Biochemist: A phenylalanine juts from one helix of the target, amid a stretch of oily side chains. The protein is the bacterial Fe(3+) ions import ATP-binding protein FbpC 2, and the binder is a nanobody, with each chain numbered sequentially.

Target sequence: MENKNIIIHDLIIPHINKKIDIELVRGLNYLRGDNGCGKTLLLDYIAGLRKQKKALIQGNESIIYINQTIFFSDRLLGKDFLMFVYRLDSIKNEKITFENYIKSFYGDSEKSKFVFELIGKQWGMLSCGEKNFLYAVILLSLQREWYILDEPFAFIDETRKKFLWDMIEEKVNVGKGIILTSHEEQEWIEGKAHIIEFTETGIKNYN

Starting nanobody: DVQLVESGGGLVQPGGSLRLSCAASESIFSNDTMAWYRQGPGEQRELVAVILGERTTLYADSVKGRFTISRDNAKNMVYLLMSNLRPEDTAVYYCNRGGREPWGQGTQVTVSS

Predicted structure:
């Protein structure tokens, strides 16, 4: 379904005394609110990880949830994770396909070479930030209609954060839906993001 | 050390649904990769669904939109909800921790008119 938004009607989230209606638009949706306000639970419903009998959730048929928590065998290489994920998605010529996608952002630059060096290392030798970065980059390279990015910038240095932002912007530019949680300052919020804010009394939608 | 026991298979008609369960003998860490594989008659075992940590799910193209993997770490359970089943889904289904030995007995799913 081209240009399909995600639509939620009559969803009940604990600590909110009314049924919630939410529309997530193609482009960037920024989810904000204090910890413990139900953001993770909402994301679970959006991702289809939870269902609620009387609630309507539509448009989320092609979605991937990307977060910071990962375990992969410490002795396997980053490229083994890439191969595992790409093969499940039926992507052929996995290494070349991934390398071409990364090069579409920065060509044969040092930024691209850093990613290629990273996939050649054992998973256990990567820092927390390197694991988080490589995990997000590989999953963002998959073709989906919607991407949930749940605190994707944790422990990642500024150069690598810029890389992730460029990937997010690319997804927005080609008409995908992004659902982002982050504590980072966001210059792109000025009139470009659809903001979904948890309050004590409910959820507010605005730009 | 972790024993994984699959259940919930059976005979269903095309278009039907089944929910497979995988019981673990010990705690499954919330960040463990868990997966469902299947092996059809005369075929190699193939990966059909994976859950990375608690929330990242990926599916083979042949089952995308029809199967849902989930986990309940409090109960040490992994699930595969299969809907709109087709004859080509007929296989023994295995739950596993990222393809590691040993494999369990699996649970047979047969889709036949």
């Amino acid at each position: 379904m081209e240009n399909k938004n995600i639509i939620i009607h009559d969803l009940i989230i604990p600590h909110i005394n009314k049924k919630i209606d939410i529309e997530l638009v193609r482009g960037l949706n920024y989810l904000r609110g204090d910890n413990g306000c139900g953001k993770t639970l909402l994301l679970d419903y959006i991702a289809g990880l939870r269902k609620q009998k009387k609630a309507l959730i539509q448009g989320n048929e092609s979605i991937i949830y990307i977060n910071q928590t990962i375990f992969f065998s410490d002795r396997l290489l980053g490229k083994d994770f890439l191969m595992f994920v790409y093969r499940l998605d039926s992507i052929k010529n996995e290494k070349i396909t991934f390398e071409n996608y990364i090069k579409s952002f920065y060509g044969d630059s040092e930024k691209s070479k850093f990613v290629f060096e990273l996939i050649g290392k054992q998973w256990g030798m990567l820092s927390c930030g390197e694991k988080n970065f490589l995990y997000a980059v590989i999953l963002l390279s998959l073709q989906r209609e919607w991407y949930i990015l749940d605190e994707p910038f944790a422990f990642i240095d500024e150069t690598r954060k810029k890389f992730l932002w460029d990937m997010i912007e690319e997804k927005v530019n080609v008409g995908k839906g992004i659902i982002l949680t982050s504590h980072e300052e966001q210059e792109w919020i000025e009139g470009k993001a659809h903001i979904i804010e948890f309050t004590e009394t409910g959820i507010k939608n605005y730009n | 050390d972790v024993q994984l026991v699959e259940s919930g298979g059976g005979l269903v008609q095309p278009g039907g649904s089944l929910r497979l369960s995988c019981a673990a003998s010990e705690s499954i860490f919330s960040n463990d990769t868990m997966a469902w594989y299947r092996q059809g008659p005369g075929e190699q075992r193939e990966l059909v669904a994976v859950i990375l940590g608690e929330r990242t799910t990926l599916y083979a193209d042949s089952v995308k939109g029809r199967f849902t993997i989930s986990r309940d770490n409090a109960k040490n359970m992994v699930y595969l909800l299969m809907s709109n089943l087709r004859p080509e889904d007929t296989a023994v289904y295995y739950c596993n921790r990222g393809g590691r030995e040993p494999w369990g007995q699996g649970t047979q799913v047969t889709v036949s008119s």

How do they meet?

Structural biologist: Every structure and outcome here is computed, and none is measured. That phenylalanine is target Phe84, which joins Leu88 in meeting binder Leu47 and Val50. In CDR2, binder Arg55 forms a salt bridge with target Asp44, and Thr56 hydrogen-bonds to the target's Tyr135 and Tyr65 backbone. In CDR1, Asn31 rests on target Ile70.

Biochemist: With that design as parent, what does Leu52Arg/Leu58Ile in CDR2 do?

Structural biologist: It is predicted to destabilize the complex greatly, leaving no reliable binding mode. In the parent, Leu52 lies against target Phe81 and Tyr135, and Leu58 against Ile64, Val85 and Leu88. Burying a charge among aromatic rings is probably costly, but the mutations are not separated.

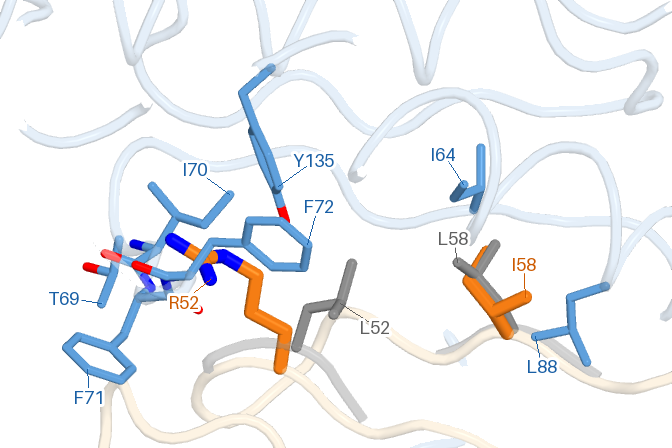
Leu52Arg/Leu58Ile laid onto the parent's pose near target Ile64, Phe71, Leu88 and Tyr135, with old side chains gray, new ones orange and target residues blue. Each close-up shows one of several predicted models, with close polar atoms joined by dashes; the text goes by what most predictions agree on, which may be fewer bonds.

Biochemist: And Thr57Ile, in the same loop?

Structural biologist: That is a predicted gain, and it becomes the parent. Threonine only grazes target Leu49, whereas isoleucine settles against it. The better hydrophobic match seems to outweigh the loss of packing between binder Thr56 and target Tyr65.

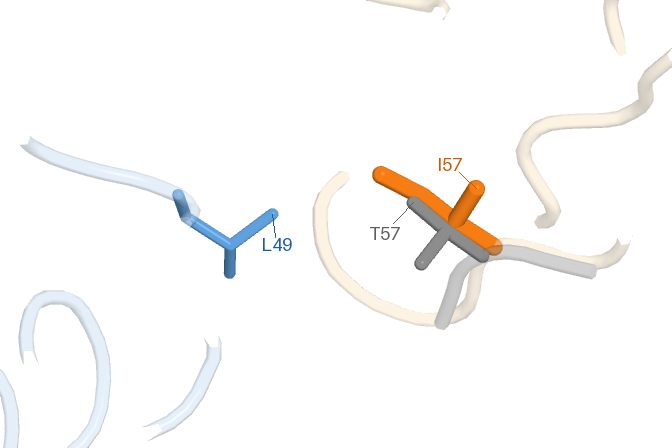
Thr57Ile beside target Leu49.

Biochemist: What about Asp32Phe/Thr33Tyr in CDR1?

Structural biologist: Predicted binding is weaker, so the parent stays. The old residues merely brush the target's Phe71 and Phe72. Now Phe32 lies against target Phe71, and Tyr33 against Phe72 and Phe84. The added contact doesn't explain the loss, though the rings may be too bulky for this loop.

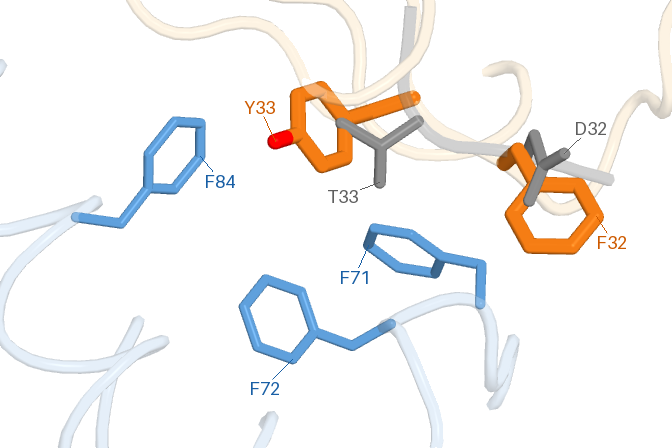
Asp32Phe/Thr33Tyr with target Phe71, Phe72 and Phe84.

Biochemist: How does Glu54Asp in CDR2 fare?

Structural biologist: It is a large predicted loss. Glutamate skims target Leu49, while aspartate, with the same charge on a shorter chain, skims Asn67. Such faint contacts cannot account for an effect this big.

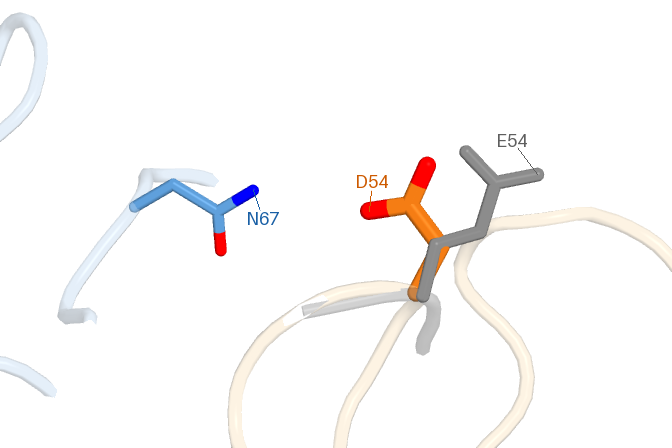
Glu54Asp near target Asn67.

Biochemist: Take Asn31Asp/Tyr59Phe, in CDR1 and CDR2.

Structural biologist: The pair is computed to be unfavorable. Position 31 goes from grazing target Phe71 to grazing Thr69 and Ile70 as well. Position 59 stays at the fringe of target Leu88 and now nears Asp89. Binder Leu52 gains packing with target Tyr135, to no net benefit. A new charge beside a largely nonpolar loop may hurt, as may the missing hydroxyl.

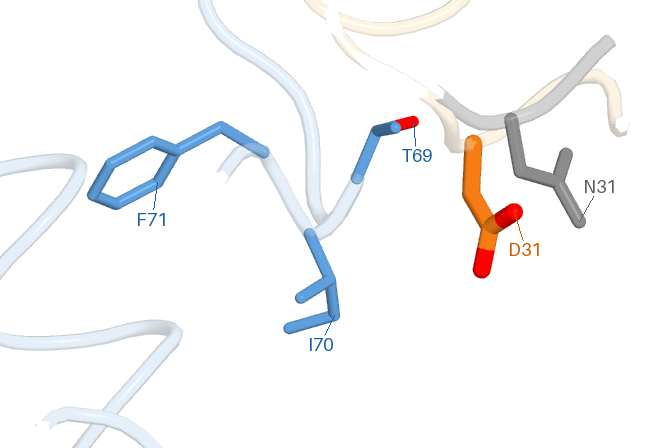
Asn31Asp beside target Thr69, Ile70 and Phe71.

Biochemist: What happens with Arg55Thr/Thr56Asn in CDR2?

Structural biologist: This mutant is predicted to be strongly deleterious, and it has no dependable placement on the target. The parent's Arg55 pairs with target Asp44 and lies along Leu49 and Tyr65, while Thr56 touches Ile64 and hydrogen-bonds to Tyr135 and the Tyr65 backbone. Disturbing both probably removes a polar anchor, though their shares are unclear.

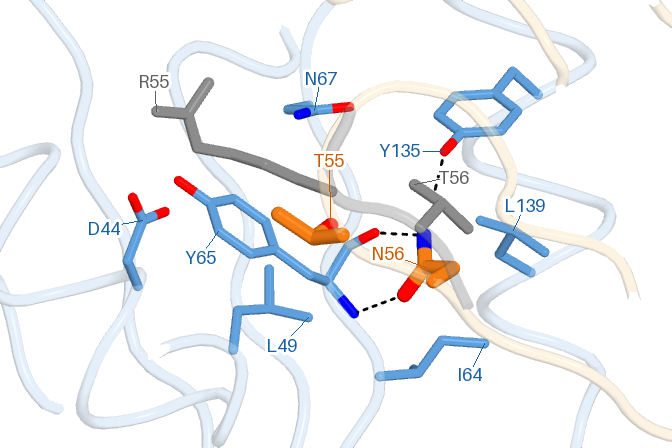
Arg55Thr/Thr56Asn with target Asp44, Leu49, Ile64, Tyr65 and Tyr135.

Biochemist: And Thr33Val in CDR1?

Structural biologist: It is predicted to stabilize the complex and is carried forward. Threonine makes only glancing contact with target Phe71 and Phe72, but valine nestles against Ile70 and Phe84. The two are nearly the same shape, so replacing a hydroxyl with a methyl probably suits these oily surroundings.

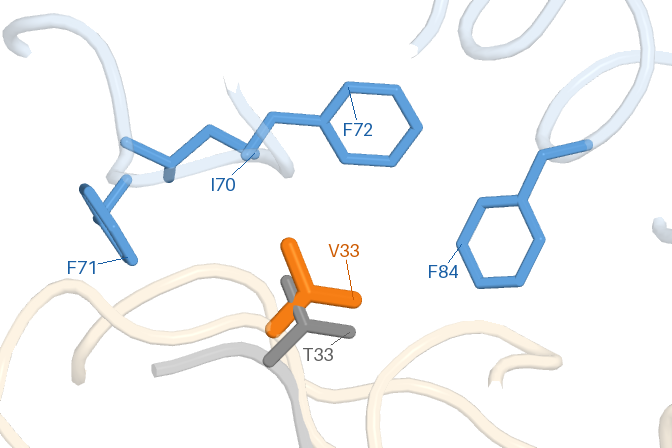
Thr33Val among target Ile70, Phe71, Phe72 and Phe84.

Biochemist: What does Arg100Tyr do in CDR3?

Structural biologist: Predicted binding is stronger, making this the new parent. Arginine has no lasting contact with the target, whereas tyrosine leans on target Leu76. The ring appears to extend the hydrophobic interface to another loop.

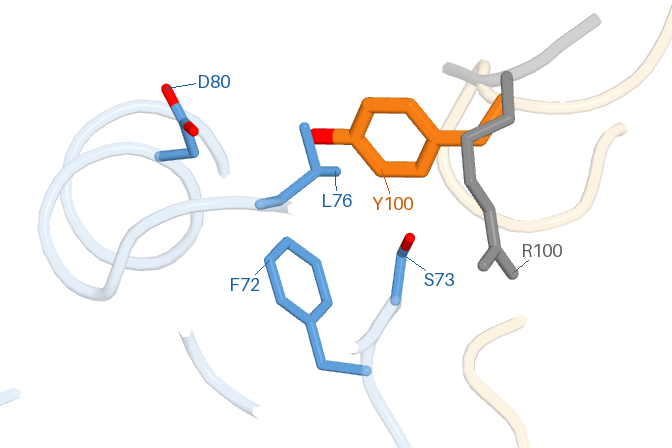
Arg100Tyr near target Phe72, Ser73, Leu76 and Asp80.

Biochemist: How about the charge reversal Asp32Lys in CDR1?

Structural biologist: That is predicted to be deleterious. Lysine lies against target Phe71, which aspartate hardly reaches. Binder Leu52 also picks up target Ile70, and Thr56 gains a hydrogen bond to Asn67. These gains leave the result unexplained, although a long or positive side chain may suit position 32 poorly.

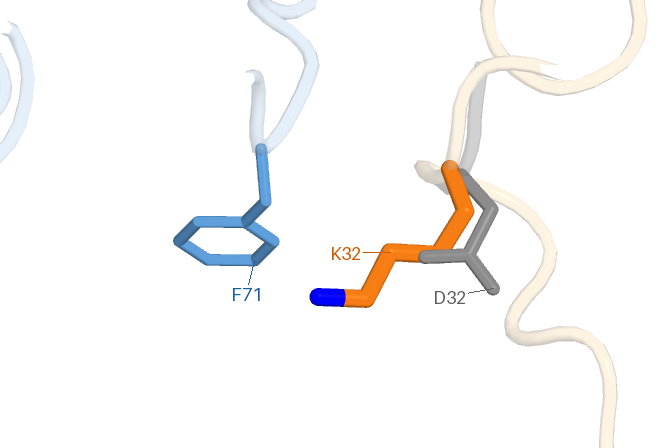
Asp32Lys beside target Phe71.

Biochemist: What of Thr56Ile in CDR2?

Structural biologist: The predicted loss is large, and no convincing complex emerges. Isoleucine keeps threonine's branching but lacks its hydroxyl, so it cannot supply the side-chain hydrogen bonds to target Tyr135 and the Tyr65 backbone. Its extra bulk may also crowd target Ile64 and Tyr65.

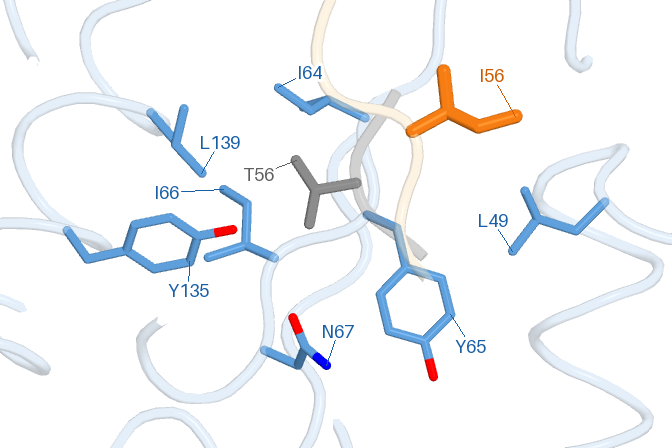
Thr56Ile laid onto the parent's pose, with target Ile64, Tyr65, Asn67 and Tyr135.

Biochemist: And Asn31Thr/Tyr100Glu, across CDR1 and CDR3?

Structural biologist: Together they are predicted to destabilize the complex. Thr31 keeps contact with target Ile70 and adds Thr69, but loses the main-chain hydrogen bond that Asn31 makes with Phe71 in this parent. Glu100 trades packing on target Leu76 for a hydrogen bond to Ser73. Elsewhere, binder Leu58 gains target Val85 and Thr56 loses its packing with Tyr65. Either mutation could be responsible.

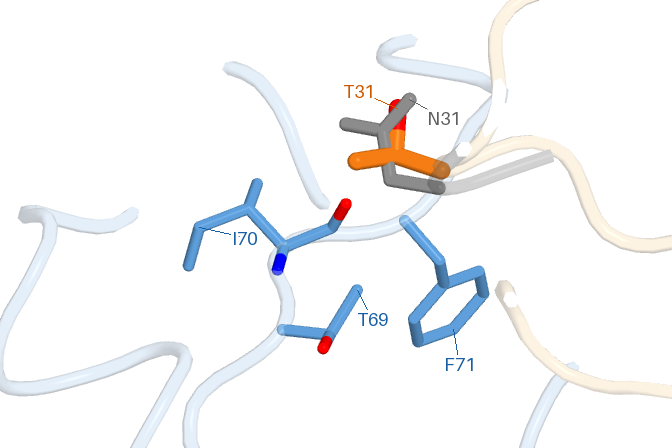
Asn31Thr with target Thr69, Ile70 and Phe71.

Biochemist: What does Arg55Thr do alone?

Structural biologist: It is computed to be highly unfavorable. Threonine still touches target Leu49 and Tyr65 and adds a hydrogen bond to Asn67, while binder Leu58 gains target Val85. The salt bridge to Asp44 is gone, however, which suggests that arginine's charge and reach are what matter.

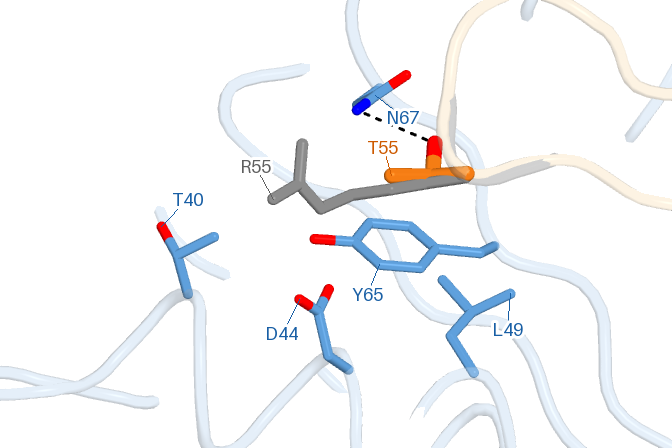
Arg55Thr with target Asp44, Leu49, Tyr65 and Asn67.

Biochemist: How does Asp32Ser/Val50Thr behave, in CDR1 and CDR2?

Structural biologist: It is predicted to be beneficial and takes over as parent. Ser32 only brushes target Phe71, as aspartate does, and Thr50 keeps valine's contacts with Phe84 and Leu88. The differences lie nearby: binder Val33 gains a main-chain hydrogen bond with target Phe71, and Ala35 meets Phe84. CDR1 may be seating more closely, but neither mutation can be credited alone.

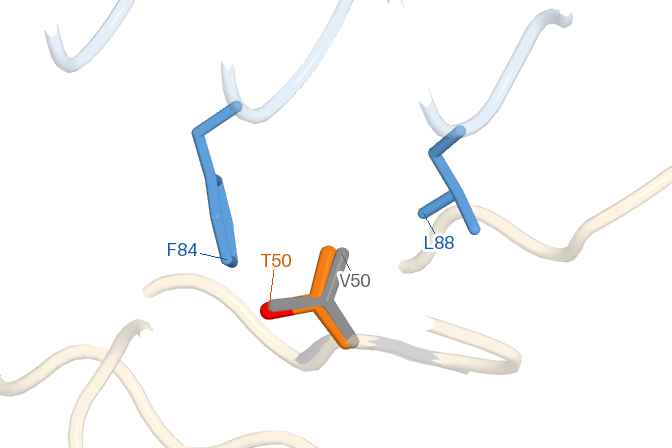
Val50Thr against target Phe84 and Leu88.

Biochemist: What about Asn31Ile in CDR1?

Structural biologist: Predicted binding weakens. Asn31 rests on target Ile70 and bonds backbone to backbone with Phe71, whereas isoleucine holds no stable contact. Binder Ser32 gains a hydrogen bond to the Phe71 backbone, but Val33 loses its own, and Ala35 leaves target Phe84. Asparagine may support a loop shape that branched side chains disfavor.

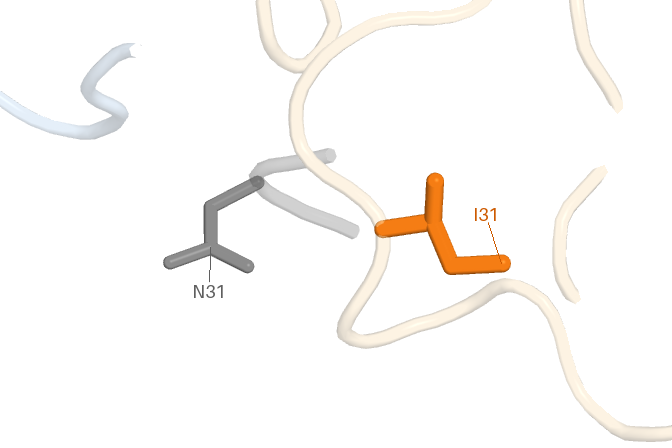
Asn31Ile with the parent laid onto the mutant's pose, and no target residue close enough to be drawn.

Biochemist: And Ser32Asn/Tyr100Phe, in CDR1 and CDR3?

Structural biologist: That comes out as a predicted loss. Asn32 presses on target Phe71 where serine only skims it. Phe100 keeps target Leu76 but gives up tyrosine's contact with Ser73, and binder Leu58 gains target Val85. The cost could come from the larger residue at 32, the missing hydroxyl at 100, or both.

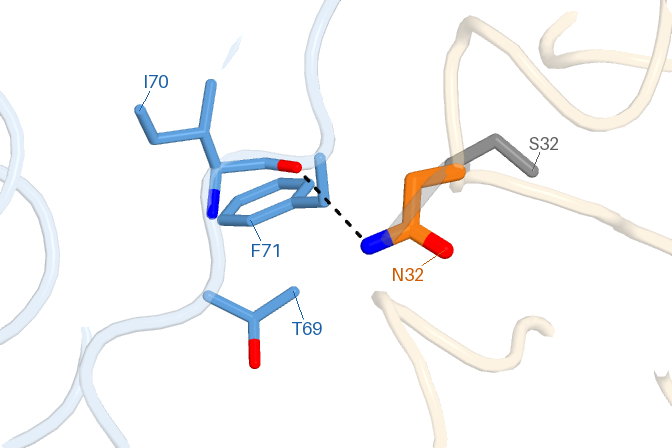
Ser32Asn near target Thr69, Ile70 and Phe71.

Biochemist: What is the outcome for Thr56Leu in CDR2?

Structural biologist: It is predicted to destabilize the complex severely, with no trustworthy docking. Like isoleucine, leucine is bulkier than threonine and cannot replace its hydrogen bonds to target Tyr135 and the Tyr65 backbone. The site seems to need a small polar group.

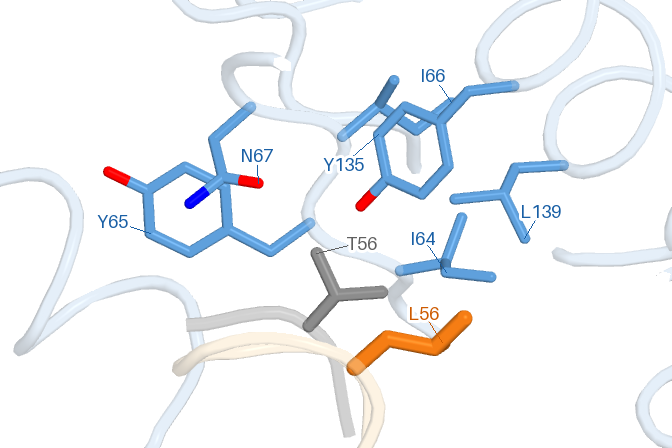
Thr56Leu with target Ile64, Tyr65, Asn67 and Tyr135.

Biochemist: Which design is best overall?

Structural biologist: The one carrying Asp32Ser/Thr33Val/Val50Thr/Thr57Ile/Arg100Tyr. Its predicted binding is far stronger than that of the start, and its interface is modelled with confidence.

Final nanobody: DVQLVESGGGLVQPGGSLRLSCAASESIFSNSVMAWYRQGPGEQRELVATILGERTILYADSVKGRFTISRDNAKNMVYLLMSNLRPEDTAVYYCNRGGYEPWGQGTQVTVSS

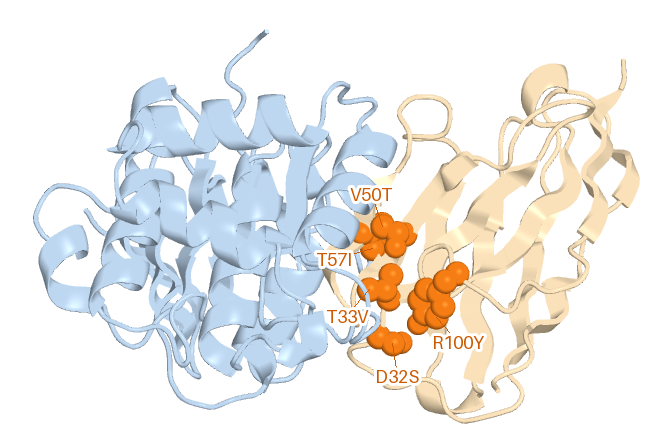
The whole final complex, with the target pale blue, the binder pale orange and the side chains that differ from the start as orange spheres.

Biochemist: So what does this target want from a binder?

Structural biologist: The predictions favor a polar anchor within a broad hydrophobic contact. The anchor is binder Arg55, reaching target Asp44, and Thr56, bonding to target Tyr135 and the Tyr65 backbone. Around it they favor Ile57 against target Leu49, a compact nonpolar Val33 against Ile70, Phe72 and Phe84, and Tyr100 against Ser73 and Leu76. Binder Leu47, Thr50, Leu52 and Leu58 cover the hydrophobic surface around target Phe81, Phe84 and Leu88, though none is varied alone.

In CDR1, they favor keeping Asn31 and probably a small, uncharged residue at 32, with the backbone bonded to target Phe71. They argue against bulky hydrophobic residues at 56, losing the arginine at 55, shortening Glu54 and, less certainly, putting a charge at 52 or large rings at 32 and 33. Extra contact alone is a poor guide, since several mutants add it and still lose predicted binding strength.